The target was lipoprotein signal peptidase from Gammaproteobacteria, with this sequence: MPNIQFFSNLFDIMQERKKTSQLSWLWLSAFIIVLDYLSKWWMTLWLDKTRIVSVFPCLNFILTHNFGAAFSFLGQASGWQRWVFSAISGIVSIYLIRLLYRGGLNNGVACAVSLILGGAIGNLYDRLSLGYVIDFIDFCLGYWHFATFNLADTAISIGAVLWIVSSYKHDKK

The starting design was a 72-residue minibinder with this sequence: PSPEHRAVRAFIQSLKDGIFIMLRQDHDAKVEAGNRPEPDEMRMKQAMTTMMELEALLYVVNHMEAEAKAAE

Predicted starting complex, target first:
Amino acid sequence: MPNIQFFSNLFDIMQERKKTSQLSWLWLSAFIIVLDYLSKWWMTLWLDKTRIVSVFPCLNFILTHNFGAAFSFLGQASGWQRWVFSAISGIVSIYLIRLLYRGGLNNGVACAVSLILGGAIGNLYDRLSLGYVIDFIDFCLGYWHFATFNLADTAISIGAVLWIVSSYKHDKK
Amino acid sequence: PSPEHRAVRAFIQSLKDGIFIMLRQDHDAKVEAGNRPEPDEMRMKQAMTTMMELEALLYVVNHMEAEAKAAE
């Protein structure tokens, strides 16, 4: 009964979020996941692949599909990138949920974990369902247009910085 | 769990290093050429975003390894 036990354990974790540990932080992760999904859905309806909407001189909305361009040095168009990222993100997501379940994190680290989890799942959803990640925020600063990203990426980046900062302060206790 | 964590970490690190080299070579080529964004600019921006995600995932994997080692 491994599959049934797995789903039963997951359901129990969700039920216990109301009682103890830091699983209540999963609400933040869920919020990030919902915002990420809705923002991607809205931008897909509003933009097409050729449309560019300039909001400010350095802020544009451009719909793009990120197939993991980082892997282009290994090969082209194979599609294996989605499965590698999905596996890693899945493992990391399970670990982050376990951290929140065990508790003992300071609030900054718990927030960081929840942000990274939400963003990782948001991008994981795109990779599993579409085969690519939807990016729509085009930003420049000092360099022309240095990155195109989404809300999931934002949550992951903020979460990583917050975790590092909060871990340093944790040592002071 | 320790060998598996090290394998994932090493894989992520080598992807990150490969991306960094690719981004560096693109930047150097743009500087040499007098620098306008080209059609490949979108691909490089996506690589940067992917690099940022990999950095965050690597941080988490390193935390997993450190925790597993402390439990030994």

The site ran from the target's strands onto its helices. The binder's second helix covered most of it, passing target T64, N66, D138 and H145 at one end, R127 and D153 in the middle, and V92, Y95, R102 and W163 at the other end. The binder's first helix lay alongside, touching target A70, F71, V84 and I88.

All structures and outcomes here came from computation, and no affinity was measured. Each candidate was built on, and compared with, the best design up to that point, called the template. Mutated positions always belong to the binder.

The first candidate, K to R at position 45, was predicted to bind the target just like the template. K45, on the second helix, had formed a salt bridge with target D138 and rested against H145 and A147. Arginine, also long and positive, kept those contacts and added target F146, to no evident benefit. The starting design remained the template.

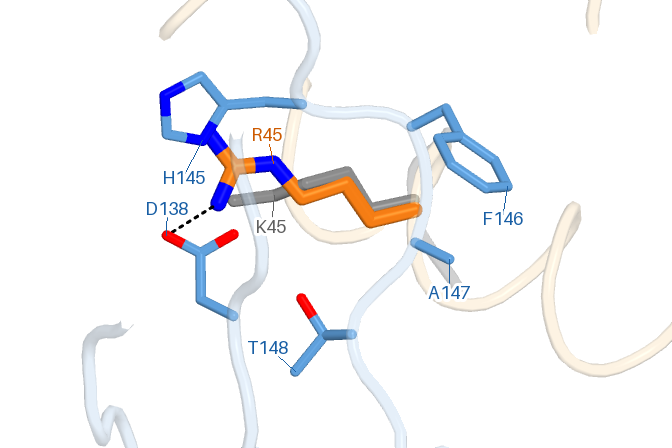
K to R at position 45, with the old side chain in gray, the new one in orange, and target D138, H145, F146, A147 and T148 in blue. Throughout, dashed lines are the polar contacts of just the one model drawn; only those that persist from model to model count as bonds in the text.

After Y to H at position 59, the predicted affinity was the same. Y59, further along that helix, had lain against target W163 and I164, whereas the smaller histidine ring reached only W163. The I164 contact therefore seemed dispensable. The mutation was not kept.

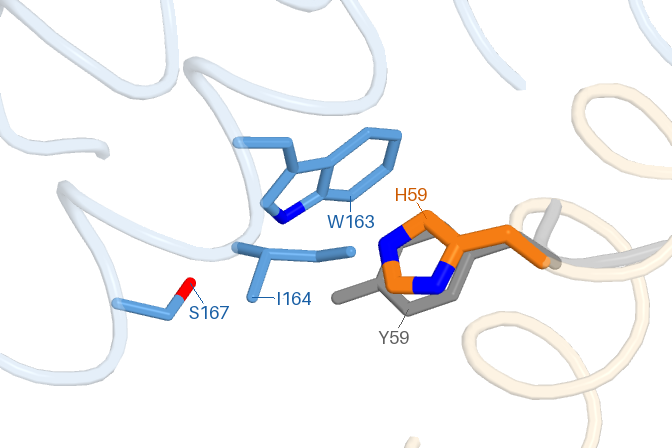
Y to H at position 59, near target W163, I164 and S167.

With T to S at position 49 and L to H at position 57, engagement with the target was predicted to be enhanced. Serine kept threonine's hydrogen bond to the backbone of target T148, and traded packing against F149 and D153 for a hydrogen bond to D153. Histidine kept leucine's contact with target V92, reached I88 and hydrogen-bonded to S89. Both offered a polar partner to a polar target group, which may explain the gain, though neither could be credited alone. This candidate became the template.

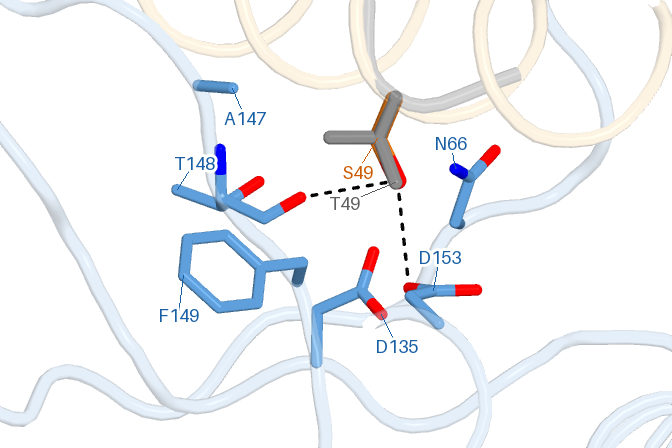
T to S at position 49, near target N66, T148, F149 and D153.

The modelled outcome of G to A at position 18 with K to Y at position 45 was a loss of binding. No reliable bound structure emerged, so the new contacts were unknown. G18, on the first helix, had only grazed target F73, while K45 had paired with D138. A rigid, uncharged ring may have fitted poorly where a flexible lysine had lain, but the alanine could also have contributed. Both were dropped.

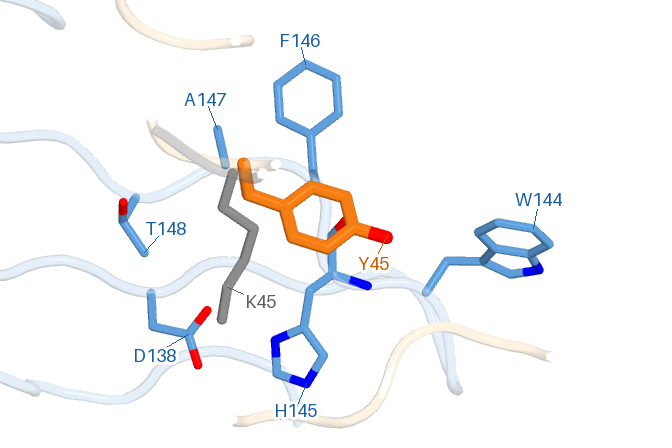
K to Y at position 45, near target D138, H145, F146 and T148.

M to R at position 42 with Y to F at position 59 produced equivalent predicted binding. M42 had nestled against target I62, T64 and T148 on the strands, whereas arginine merely brushed T64. Phenylalanine kept both target W163 and I164, suggesting that the tyrosine hydroxyl mattered little. The template stayed as it was.

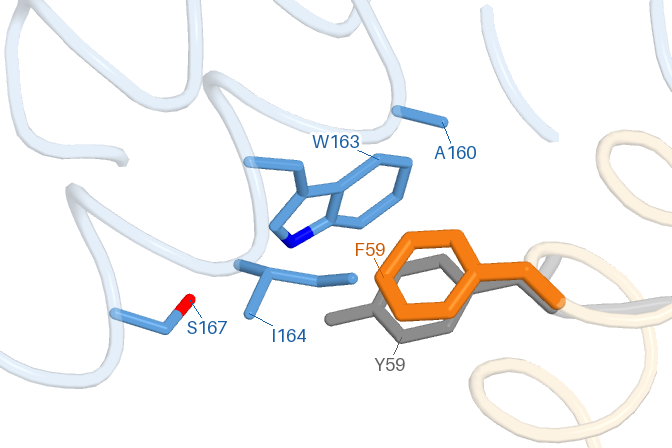
Y to F at position 59, near target W163 and I164.

A candidate with K to R at position 45 and V to L at position 61 was expected to bind as well as the template. Arginine retained the salt bridge to target D138, and its backbone hydrogen-bonded to that of T148. Leucine settled against target V92, which valine had scarcely reached. Elsewhere, binder S49 lost its hydrogen bond to target D153, so gains and losses may have cancelled. Neither mutation was kept.

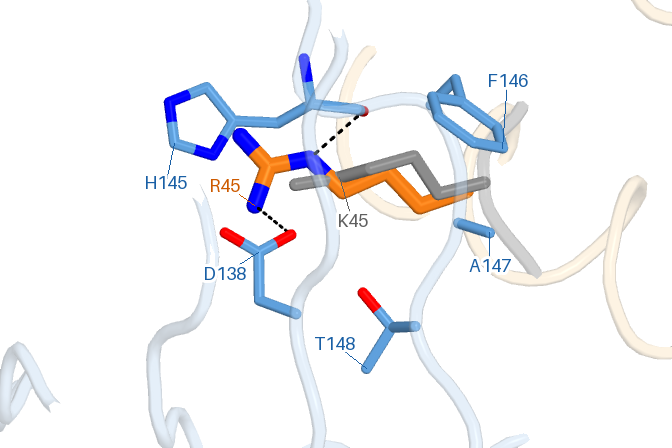
K to R at position 45, beside target D138, H145, A147 and T148.

After E to L at position 41 and E to I at position 67, the predicted affinity was lower, and the binder could not be placed with confidence. E41 had made only glancing contact with target H145. E67, near the end of the second helix, had hydrogen-bonded to target Y95 and formed salt bridges with R98 and R102. Isoleucine can do neither, making it the likelier cause, although it was not tested alone. The pair was discarded.

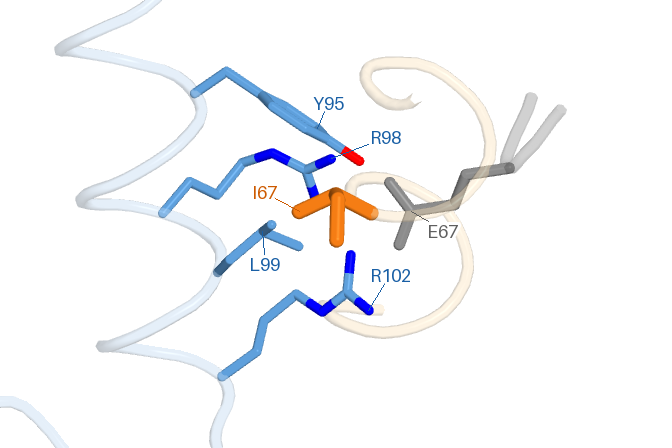
E to I at position 67, with the variant laid onto the earlier design's pose near target Y95, R98 and R102.

With R to E at position 43, engagement was predicted to be preserved. R43 had hardly touched target A69, and glutamate found a hydrogen bond to S72 in the same region. That bond may have been worth little because water competes for exposed polar groups. The template was unchanged.

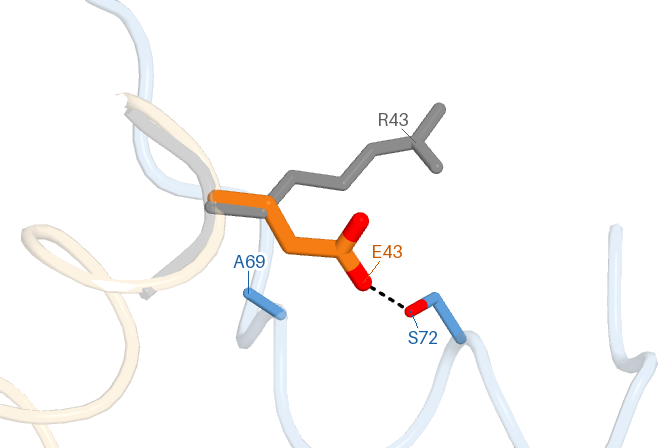
R to E at position 43, near target A69 and S72.

The computed outcome of E to Q at position 53 with E to L at position 67 was a large loss of binding, with no dependable bound structure. E53 had hydrogen-bonded to target N123 and formed a salt bridge with R127, despite lying near the like-charged D153. Glutamine removed that charge, while leucine removed the polar group facing target Y95 and R102. Losing both anchors could explain the severity, but their shares were unknown. Both mutations were dropped.

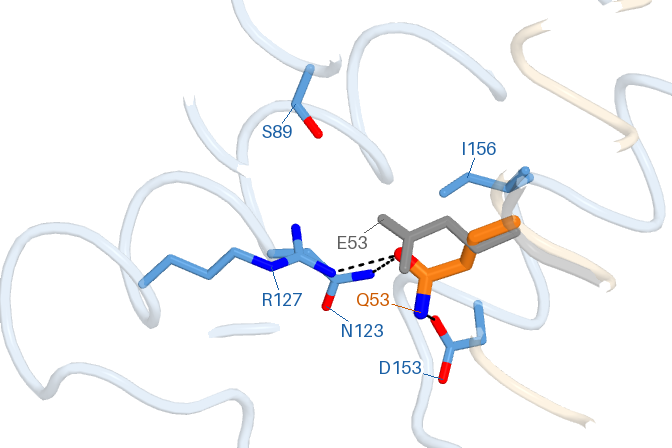
E to Q at position 53, near target N123, R127 and D153.

R to A at position 43 gave predicted binding equivalent to the template's. Like arginine, alanine only skimmed target A69. Positive, negative and small neutral side chains had now fared alike here, suggesting that the position contributed little. Alanine was not carried forward.

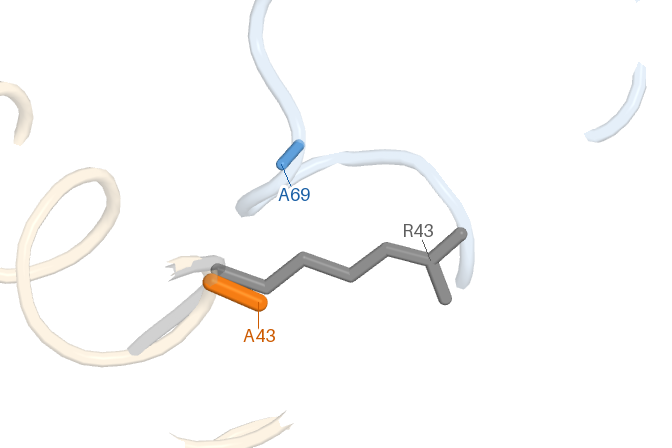
R to A at position 43, near target A69.

The candidate with K to H at position 45 and M to I at position 64 was predicted to bind more loosely, and its placement was uncertain. Histidine is shorter than lysine and mostly uncharged, so it may have been a poor partner for target D138. M64 had rested on target Y95, and the branched isoleucine might have fitted less well there. Either could have been responsible, and neither was kept.

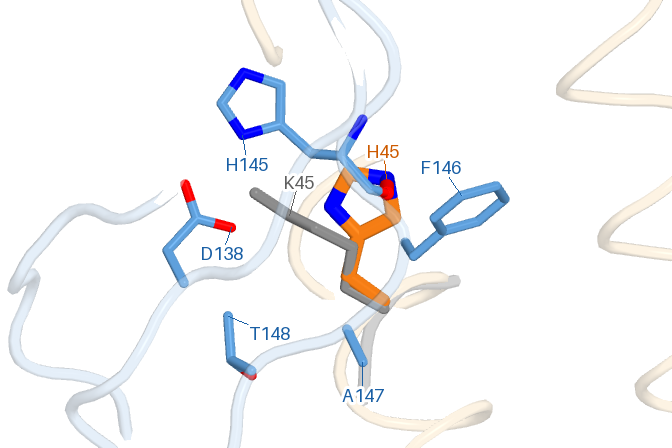
K to H at position 45, near target D138, H145, A147 and T148.

After R to L at position 36 and A to V at position 56, the modelled affinity was the same. Position 36, in the binder's loop, had no lasting target contact with either side chain. Valine filled in against target I116, I156 and A160, where alanine had only grazed the last two. However, binder V60 lost its contact with I116, so packing may simply have been redistributed. The template stood.

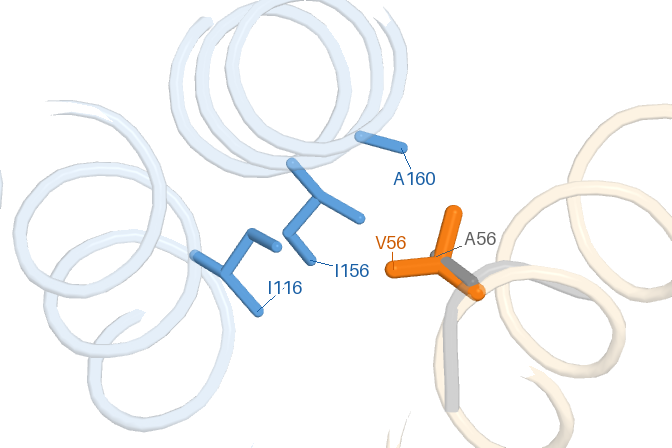
A to V at position 56, among target I116, I156 and A160.

When the binder took on E to Y at position 41 and V to I at position 61, its predicted engagement was enhanced. Tyrosine packed against target H145, which glutamate had scarcely met, while isoleucine remained as marginal to target V92 as valine had been. Contact between the two rings was the more visible explanation, but the mutations were not separated. This candidate became the template.

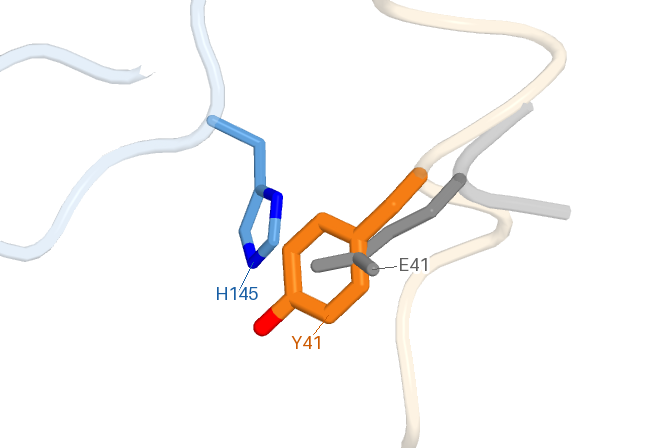
E to Y at position 41, beside target H145.

The predicted outcome of L to E at position 15 with K to R at position 45 was no real change in binding. L15, on the first helix, had just brushed target F71. Glutamate lay against target A69, A70 and F71, hydrogen-bonding to the nearby backbone and to S72. Meanwhile, R45 lacked the salt bridge to target D138, and binder Y41 lost H145. These effects may have offset one another, and the pair was not kept.

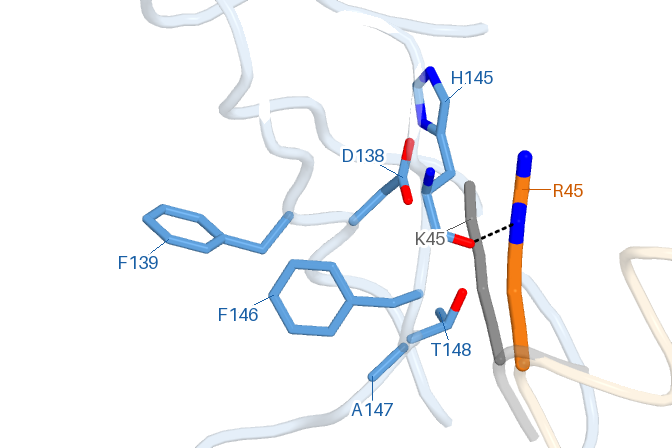
K to R at position 45, near target D138, H145, F146 and A147.

A to G at position 47 with E to N at position 67 produced equivalent computed binding. Position 47 stayed at the fringe of target A69. Asparagine gave up the salt bridge to target R102 but held the hydrogen bond to Y95. Set beside the isoleucine and leucine candidates, this suggested that polarity at 67 mattered more than charge. The template did not change.

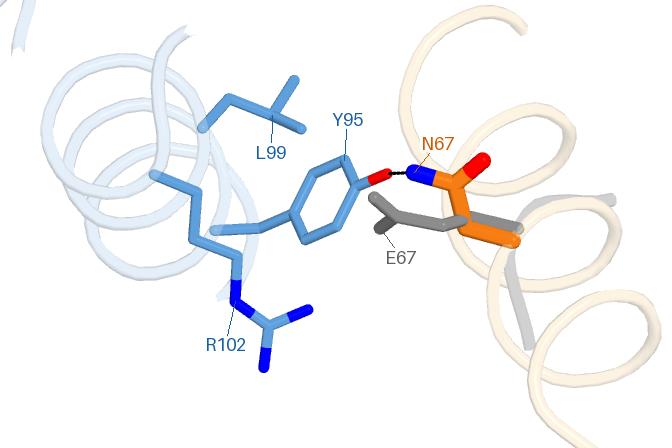
E to N at position 67, near target Y95, L99 and R102.

With M to I at position 22, the binder was expected to bind just like the template. Methionine, on the first helix, had rested on target F73, and isoleucine touched both F73 and A70. Either hydrophobic side chain apparently served, and methionine was retained.

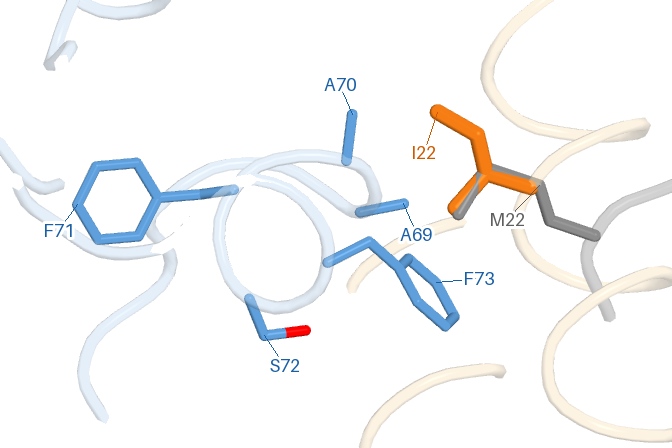
M to I at position 22, near target A70 and F73.

After I to E at position 61, the predicted affinity was far lower, and no trustworthy bound structure was found. I61 had only lightly touched target V92, but glutamate put a charge beside that hydrophobic surface. Since valine, leucine and isoleucine had all been accommodated, the cost of stripping water from an unpaired charge was a plausible cause. Isoleucine stayed.

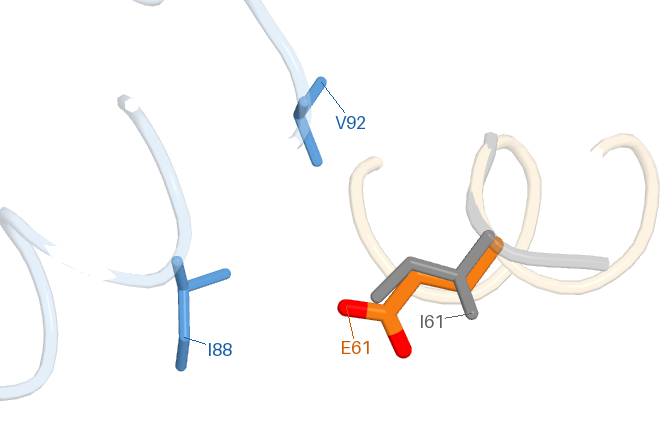
I to E at position 61, near target I88 and V92.

With T to R at position 50, engagement was predicted to be greatly enhanced. Threonine had hydrogen-bonded to target N66 and touched A69 and F85. Arginine kept the hydrogen bond and lay along N66 and G68 instead. The binder's first helix also changed partners: F11 and L15 met target I91 and I19 met I88, while F11 left V84 and M22 left F73. Arginine gained no salt bridge, so its own contacts hardly explained so large a gain, and the repacking may have contributed. This candidate became the template.

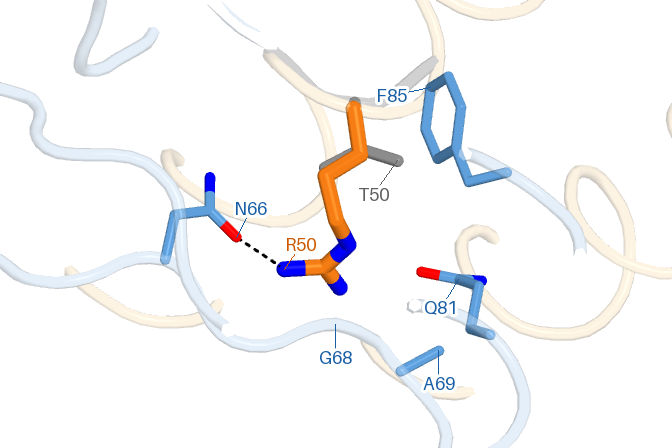
T to R at position 50, near target N66, G68, A69 and F85.

That candidate was the best overall, with a confidently modelled interface and far better predicted binding than the start. It carried E to Y at position 41, T to S at 49, T to R at 50, L to H at 57 and V to I at 61.

Its sequence was: PSPEHRAVRAFIQSLKDGIFIMLRQDHDAKVEAGNRPEPDYMRMKQAMSRMMELEAHLYVINHMEAEAKAAE

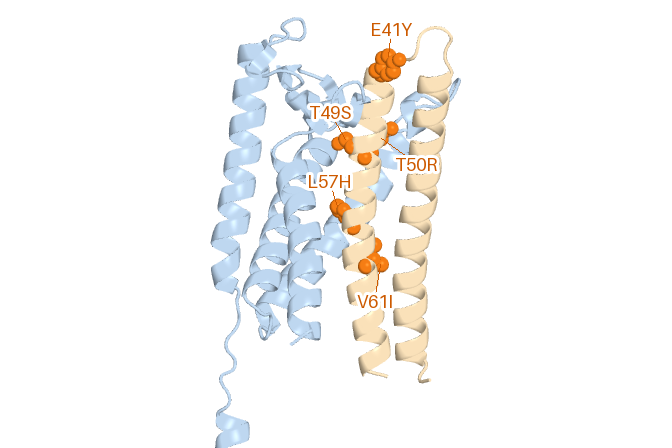
The final complex, with the target in pale blue, the binder in pale orange and the side chains that differ from the start as orange spheres.

For this target, the predictions favored a second helix that matched the changing chemistry along the site. At the strand end, that meant tyrosine at 41 against target H145, lysine or arginine at 45 near D138, and arginine at 50 along N66 and G68. In the middle, they favored serine at 49 for target T148 and D153, glutamate at 53 for N123 and R127, and histidine at 57 for S89. Toward the far end, they favored a nonpolar side chain at 61 beside target V92 and a hydrogen-bonding one at 67 for Y95. Hydrophobic binder residues at 11, 15, 19, 22, 60 and 64 covered the target's helices, while 43 accepted varied side chains and 59 accepted each ring tried.

The clearest thing to avoid was a negative charge at 61. The predictions also argued against rings at 45, hydrophobic residues at 67 and loss of the charge at 53, although each of those was seen only alongside another mutation.